The target was phosphoglycerate mutase from Adineta.

Target sequence: MEVYLLRHAESEYNVDPVNNDFIDCSITSNGQQQAATLNVSQHSFDLILCSPLRRCRQTVDYSSLLQLSSNTKFEICYLLREQIKVKCDLLEGEQTDILIEESDESIEKRINELNEYLKTLKSTNFPNYKKILLVSHADFLWNLTSHKIENEKFGTWLNNCELIYWKTF

Starting minibinder sequence: MSGFQFSSPEGRSRAELIEFAEFVMRRGSAPDREALRSALSAPEPLREAARERLRREFGLSEEEILFAAAQAS

Predicted structure:
């Protein structure tokens, strides 16, 4: 089961963090264009797991990912949300008077849960799920792909609307 | 690791700041990566210390720091 990663298209926060730190911010007009021109013709995904955050959902909606095959399933996966650091990382209804940042321990736990979920998908749905796409965020995907070398952590940094192969389960 | 070189000492474009953020996250030192990740969201005094490091090490303005750090969200 091959797993691919996609970082969302350019968001309003990415272009102006001072003025656009809104709960669950949107992609920009340039982000819509990035998504619309995303080259996915070489991939027919069986399942797309998408962060619940609007910028990830909009990236899929403006792309051709769901139009390449009528058999592609789409599911929201809360494990794929960004590490909570700013208001744009909050979902509607997660209102607090004080923003509580997500710890590195919380991210590590979500990564372990995601890995176990993907193993379960393989054992219960293979060969039906041969190619899976994860649509997520820069910080989460950097942590997901990270490994330690000499007590330093090294992950893969994705640009806006970048699609890469991650690994085979 | 070699440091990142801007084409101008001031007035960097958005494209250059995106390349800078990519360089720091992929090839930068651990302190430079932590500074970029902390510059927007870390609690004080860590946030100001992160911005101070980016000003000192790379000569970035406040606006350039905020834009570069936002590429991580």
């Amino acid at each position: 089961m091959e797993v691919y990663l996609l970082r969302h298209a350019e968001s309003e926060y990415n272009v102006d963090p001072v003025n656009n730190d809104f709960i669950d911010c949107s992609i920009t007009s340039n982000g819509q264009q990035q998504a619309a021109t995303l080259n996915v013709s070489q991939h027919s995904f069986d399942l797309i797991l998408c962060s619940p955050l609007r910028r990830c959902r909009q990236t899929v909606d403006y792309s051709s990912l769901l139009q390449l095959s009528s058999n592609t399933k789409f599911e929201i996966c809360y494990l794929l949300r960004e590490q909570i650091k700013v208001k744009c990382d909050l979902l509607e209804g997660e209102q607090t008077d004080i923003l509580i940042e997500e710890s590195d321990e919380s991210i590590e736990k979500r990564i372990n849960e995601l890995n176990e979920y993907l193993k379960t998908l393989k054992s219960t749905n293979f060969p039906n799920y041969k190619k899976i796409l994860l649509v997520s965020h820069a910080d989460f995907l950097w942590n997901l792909t990270s490994h330690k070398i000499e007590n330093e952590k090294f992950g893969t940094w994705l640009n806006n609307c970048e699609l890469i192969y991650w690994k085979t389960f | 690791m070699s440091g990142f070189q801007f084409s101008s000492p001031e007035g960097r474009s958005r494209a250059e700041l995106i390349e800078f953020a990519e360089f720091v996250m992929r090839r930068g030192s651990a302190p430079d990566r932590e500074a970029l990740r902390s510059a927007l969201s870390a609690p004080e005094p860590l946030r100001e210390a992160a911005r101070e490091r980016l000003r000192r090490e790379f000569g970035l303005s406040e606006e350039e720091i905020l834009f570069a750090a936002a590429q991580a969200s």

All structures and binding effects described here were computed, not measured.

## Variant 1: E22Y/M25V

E22Y/M25V changed two residues in helix 1 of the starting design, whose placement on the target was too uncertain to assign contacts. With both introduced, binding was predicted to weaken. The variant had no reliable placement either, so the loss went unexplained, and the start remained the working design.

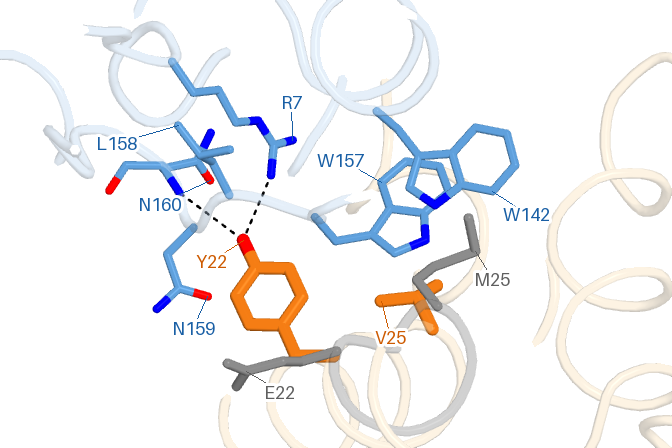
E22Y/M25V, with old side chains in gray, new ones in orange and target residues, including Trp142, Trp157 and Asn159, in blue. Dashes in these pictures mark polar contacts in a single prediction; the text follows the consensus of the predictions, so the two can differ.

## Variant 2: Q71M

Q71M replaced a polar helix 4 residue, its partners unknown, with a hydrophobic one. Grafting it onto the working design loosened the predicted grip. No clear binding mode emerged to suggest why.

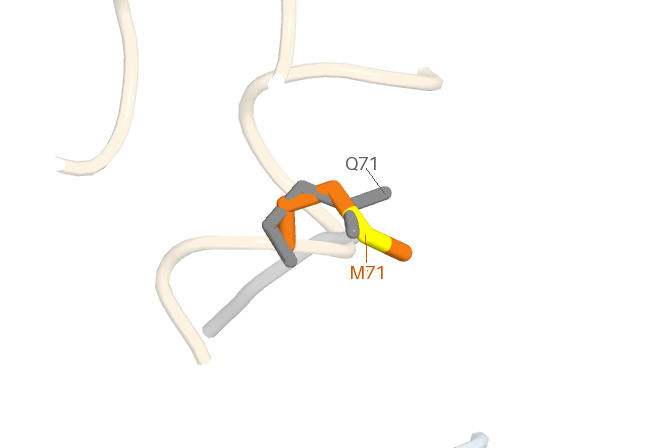
Q71M, with the old binder superimposed on the new pose.

## Variant 3: R33L/S73A

R33L/S73A removed a charge from helix 2 and a hydroxyl from the binder's last residue, neither with established contacts. The pair yielded a looser binder in the prediction. Docking remained uncertain, and the two effects could not be separated.

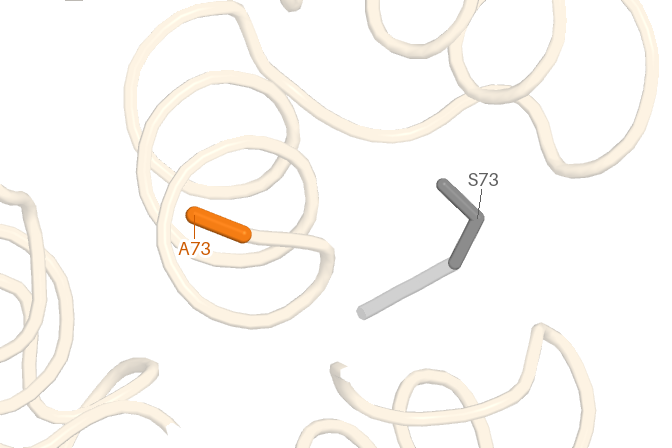
S73A, with the old binder overlaid on the new pose.

## Variant 4: A70K

A70K put a long, positive side chain in place of a helix 4 alanine whose partners were also undefined. The predicted affinity trailed that of the working design. No dependable contacts were available to explain the decline.

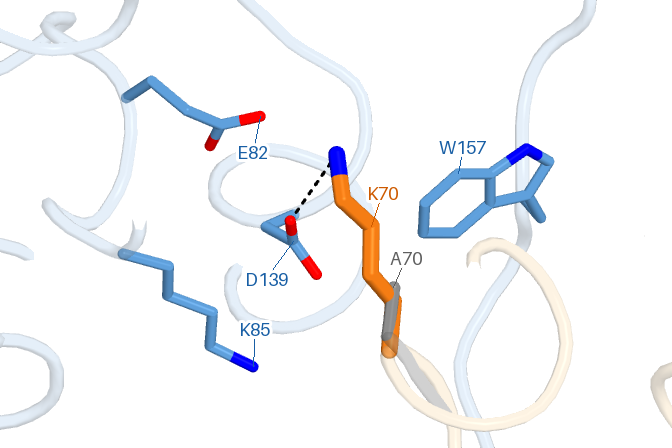
A70K near target Glu82, Lys85, Asp139 and Trp157, with the old binder overlaid on the new pose.

## Variant 5: L66I

L66I exchanged a helix 4 leucine, with no assignable contacts, for its isomer. Once it was made, the binder was expected to grip more tightly, and this became the working design. The complex was now well defined, with Ile66 resting against target Pro17. Branching nearer the backbone may have fitted the proline ring better.

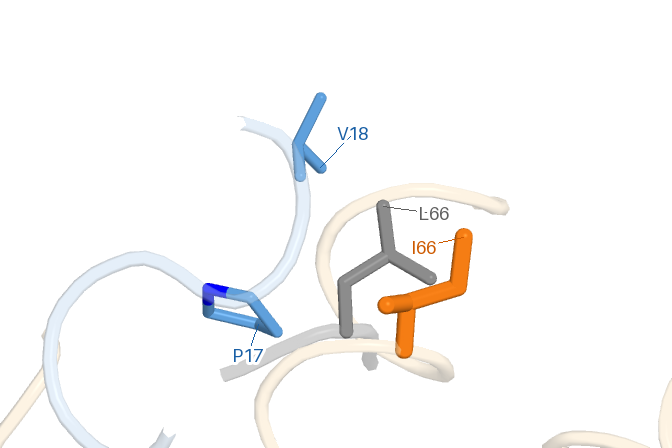
L66I beside target Pro17 and Val18.

## Variant 6: F67R

F67R replaced the neighboring helix 4 phenylalanine, which lay against target Val15 and Pro17. The variant was predicted to bind far less strongly. It could no longer be placed reliably, plausibly because a charged side chain was a poor substitute for an aromatic ring on this nonpolar patch.

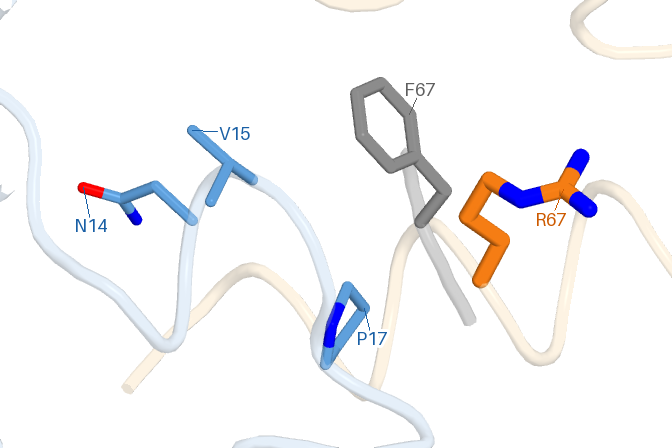
F67R overlaid on the earlier pose, near target Asn14, Val15 and Pro17.

## Variant 7: A30Q

A30Q lengthened a helix 2 residue that touched target Glu152. With glutamine introduced, predicted binding stayed about the same, and the mutation was not kept. Gln30 touched the same glutamate, its amide apparently adding nothing useful.

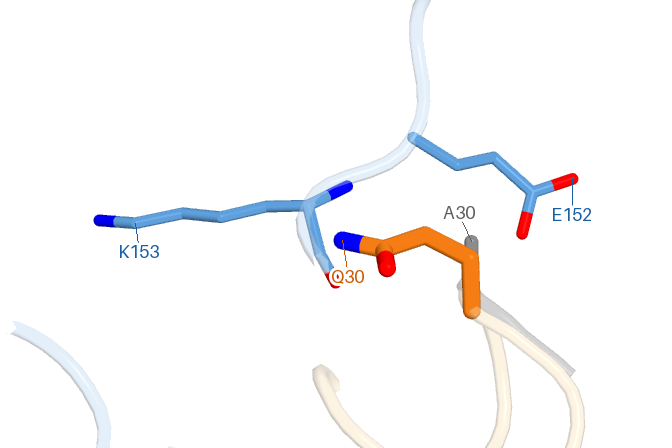
A30Q beside target Glu152 and Lys153.

## Variant 8: M25F/A70Y

M25F/A70Y installed two aromatic rings. Met25 had nestled against target Trp142 and Trp157, while Ala70 had touched target Tyr13 and Pro17 and made a backbone hydrogen bond to Asn14. Grafting the pair onto the working design greatly loosened its computed grip. The binding mode became uncertain. Either ring may have crowded a site that was already filled.

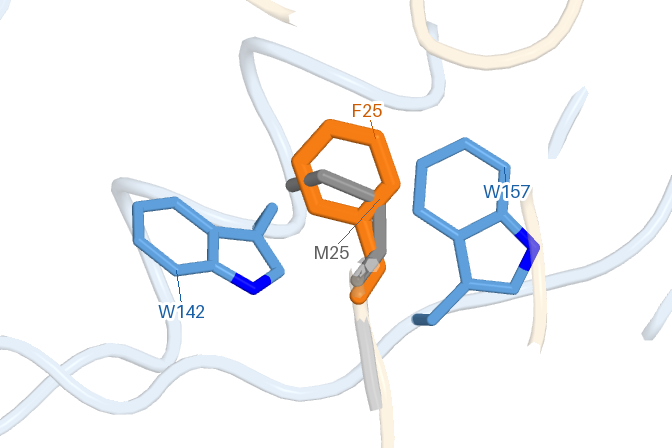
M25F overlaid on the earlier pose, beside target Trp142 and Trp157.

## Variant 9: R26F/R33L

R26F/R33L made two arginines hydrophobic. In helix 1, Arg26 had formed a salt bridge with target Glu162, leaned on Trp157 and hydrogen-bonded to its backbone. Arg33 had paired with target Glu152 and bonded to the backbone of Lys153. Together the mutations yielded a much looser modelled binder, with no settled position. Neither replacement could supply those polar bonds, a likely cause, although each one's share was unknown.

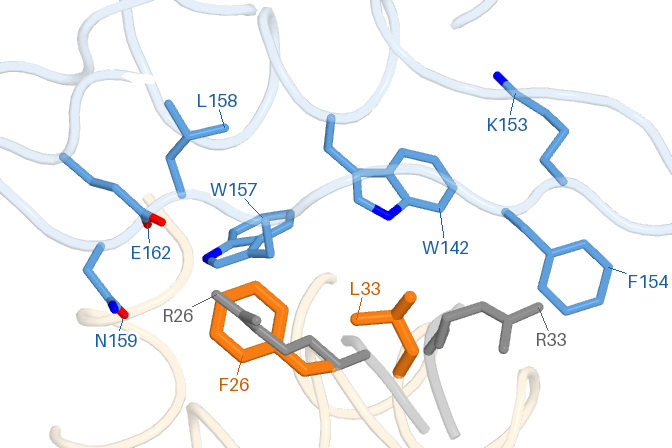
R26F/R33L with target residues including Lys153, Trp157 and Glu162.

## Variant 10: A70L

A70L enlarged the alanine beside target Tyr13 and Pro17, this time alone. The computed affinity fell far below that of the working design, and no trustworthy pose remained. Limited space at position 70 would account for this, and would also fit the results for the lysine and tyrosine variants.

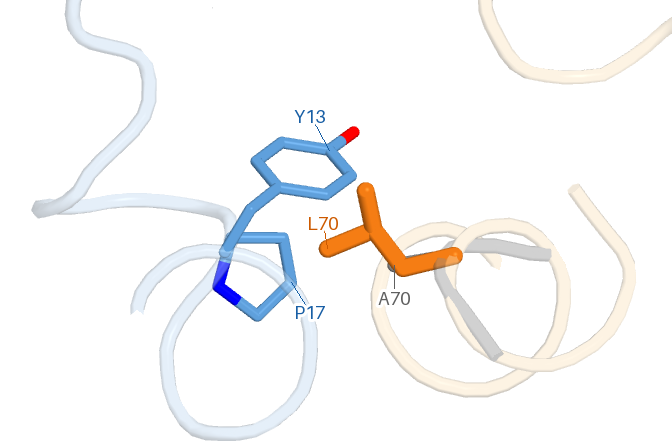
A70L overlaid on the earlier pose, beside target Tyr13 and Pro17.

## Variant 11: A72E

A72E altered a helix 4 alanine that touched target Trp157 and shared a backbone-to-backbone hydrogen bond with Asp139. With glutamate introduced, binding was predicted to weaken sharply. New contacts could not be assigned, but added bulk or repulsion from the target's aspartate may have been responsible.

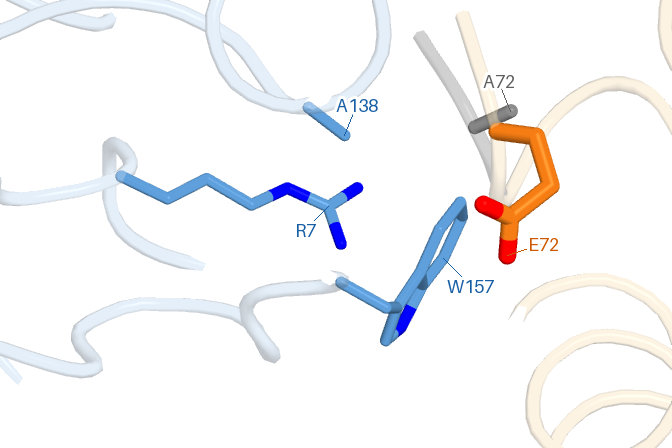
A72E overlaid on the earlier pose, near target Arg7, Ala138 and Trp157.

## Variant 12: R26Y/I66S

R26Y/I66S replaced both the arginine that engaged target Trp157 and Glu162 and the isoleucine on target Pro17. Grafted onto the working design, the pair loosened the predicted grip severely and left the binder's orientation unclear. Losing a salt bridge, a hydrophobic contact or both could explain this.

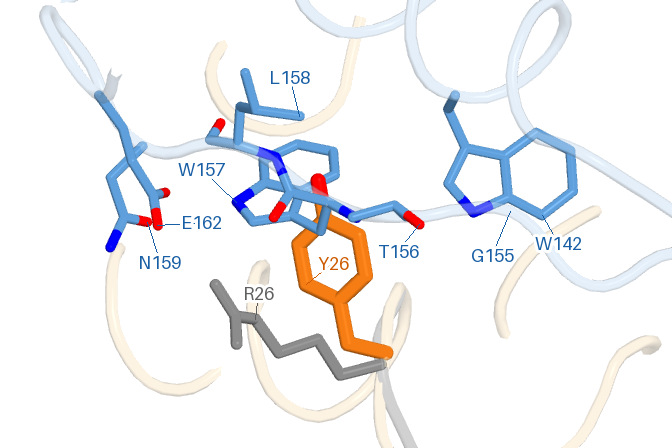
R26Y overlaid on the earlier pose, with target residues including Trp157, Asn159 and Glu162.

## Variant 13: I18Q/F67Y

I18Q/F67Y changed a helix 1 residue without lasting target contacts and added a hydroxyl to the ring on target Val15 and Pro17. The result was a binder predicted to be roughly equivalent to the working design, which was retained. Gln18 found no regular partner, and Tyr67 kept both contacts. Given the earlier result with arginine, position 67 appeared to favor an aromatic ring.

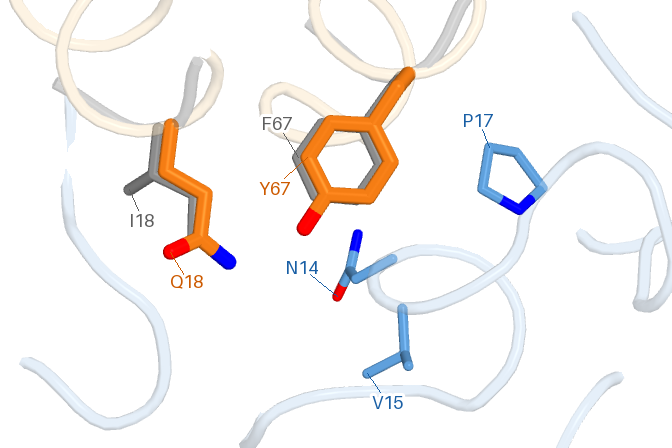
I18Q/F67Y, with target Asn14, Val15 and Pro17.

## Variant 14: R37Q/P43R

R37Q/P43R altered helix 2 and a nearby loop. Arg37 had formed salt bridges with target Asp104 and Asp139, hydrogen-bonded to Gln83 and touched Trp142. Its backbone bonded to target Lys85, but its charge lay close to that lysine's. Pro43 had no persistent contact. The predicted affinity exceeded that of the working design, and both mutations were carried forward.

Gln37 kept only the backbone bond to target Lys85, while the backbone of Arg43 bonded to target Glu101. Elsewhere, binder Leu40 gained contact with target Tyr13, binder Ser41 lost its contacts with target Lys85, and binder Phe67 lost touch with target Pro17. Relief of charge repulsion, or a loop freed from proline's constraint, may have outweighed the losses, but neither mutation was tested alone.

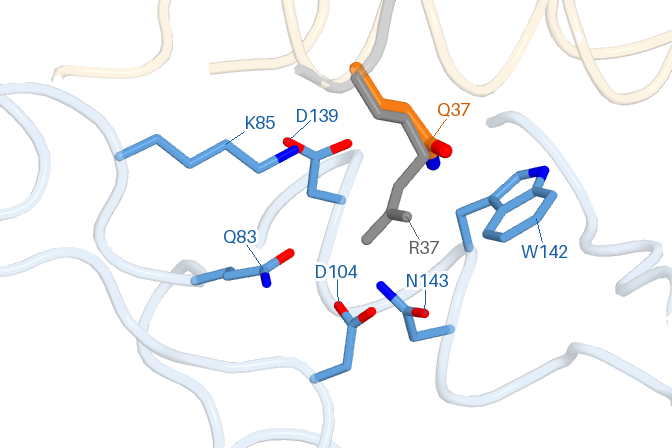
R37Q among target Gln83, Lys85, Asp104, Asp139 and Trp142.

## Variant 15: M25A

M25A shortened the methionine lying against target Trp142 and Trp157. The variant was predicted to bind less strongly and was set aside. Ala25 still touched target Trp157, but a backbone hydrogen bond took the place of its packing against Trp142. Methionine's long, flexible side chain probably covered the two rings better.

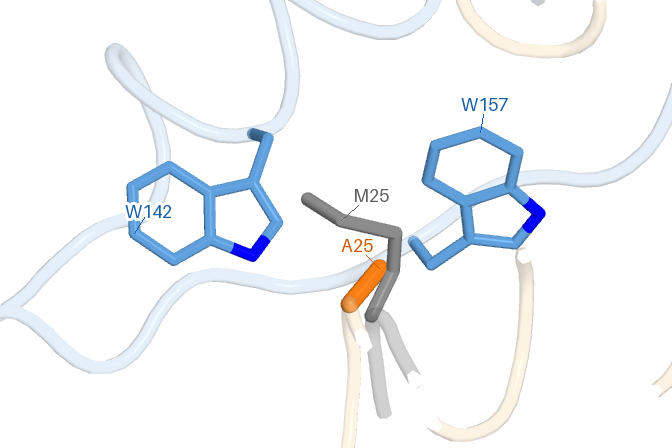
M25A beside target Trp142 and Trp157.

## Variant 16: S73R

S73R replaced the terminal serine, which touched target Tyr13 and made backbone hydrogen bonds to Arg7, His8 and Asn14. Once it was made, the binder was predicted to grip far more tightly, and this became the working design.

Arg73 kept all those contacts except the bond to target Arg7. It added salt bridges to target Glu82, Asp89 and Asp139, a hydrogen bond to the backbone of Gln83, and packing against Lys85 and Val86. Binder Arg33 also regained its salt bridge with target Glu152. The long, positive side chain apparently reached an acidic cluster that serine could not, more than offsetting the like charge of target Lys85.

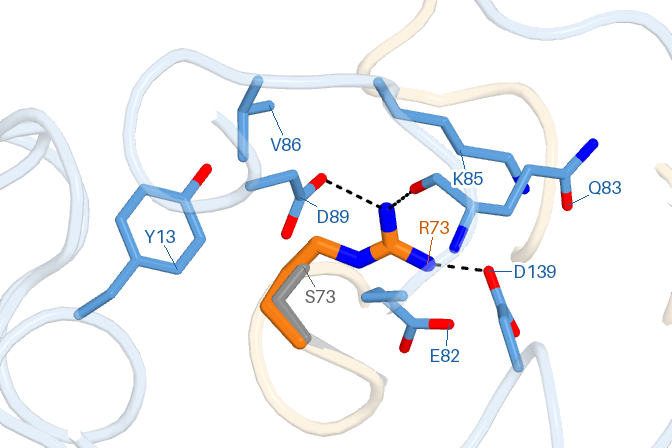
S73R among target residues including Glu82, Lys85, Asp89 and Asp139.

## Variant 17: R73P

R73P substituted proline for the arginine that engaged those target acids. With proline introduced, binding was expected to weaken greatly, and the model gave no dependable placement. Proline lacks both the charge and a backbone amide hydrogen, and its rigid ring may also have distorted the binder's terminus.

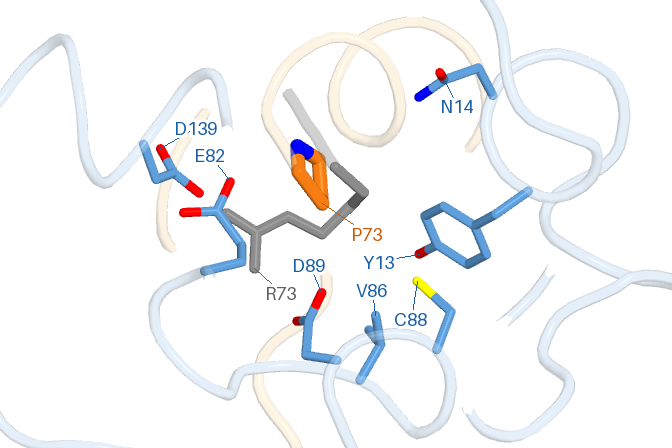
R73P with target residues including Tyr13, Glu82, Asp89 and Asp139.

## Variant 18: R73Y

R73Y exchanged the same salt-bridging arginine for a large, neutral residue. Grafting it onto the working design loosened the predicted grip, so arginine stayed. Tyr73 still lay against target Tyr13, Glu82, Lys85 and Val86, with backbone bonds to His8 and Arg55, but the salt bridges were gone. Bulk seemed to supply only part of arginine's benefit.

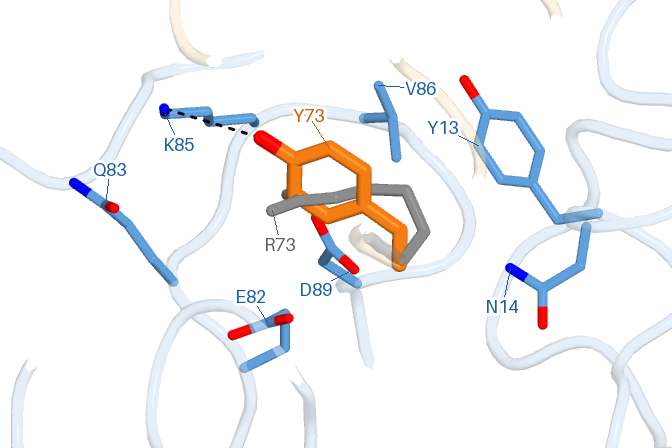
R73Y with target residues including Tyr13, Glu82, Lys85 and Val86.

## The final design and the target's preferences

The best design overall carried R37Q/P43R/L66I/S73R and was predicted to bind far more strongly than the start, with a well-defined interface.

Final sequence: MSGFQFSSPEGRSRAELIEFAEFVMRRGSAPDREALQSALSAREPLREAARERLRREFGLSEEEIIFAAAQAR

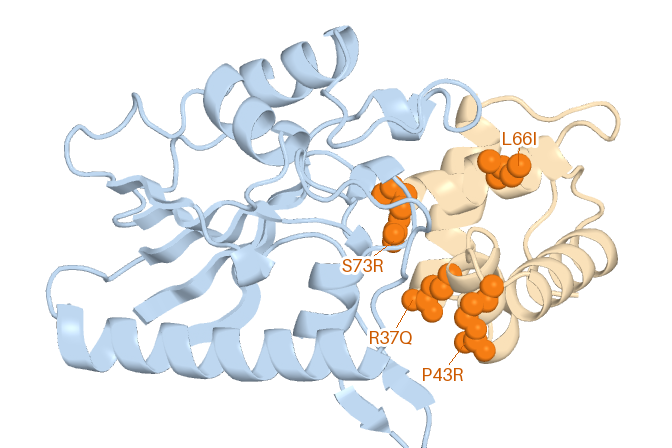
The final complex, with the target in pale blue, the binder in pale orange and side chains that differ from the start as orange spheres.

The predictions favored, most clearly, arginine at binder position 73, reaching target Glu82, Asp89 and Asp139. On the nonpolar patch formed by target Tyr13, Val15 and Pro17, they favored isoleucine at binder position 66, an aromatic ring at 67 and alanine at 70. Around target Trp142 and Trp157, they preferred a flexible methionine at binder position 25 and a small alanine at 72.

Binder Arg26 and Arg33, paired with target Glu162 and Glu152 respectively, appeared worth keeping, although each was changed only alongside another residue. Likewise, binder Gln37 and Arg43 were supported only as a pair. Positions 18 and 30 seemed to tolerate glutamine. The changes the predictions argued against were larger side chains at 70, glutamate at 72, arginine at 67, shortening Met25, and giving up the positive charge at 73, especially for proline.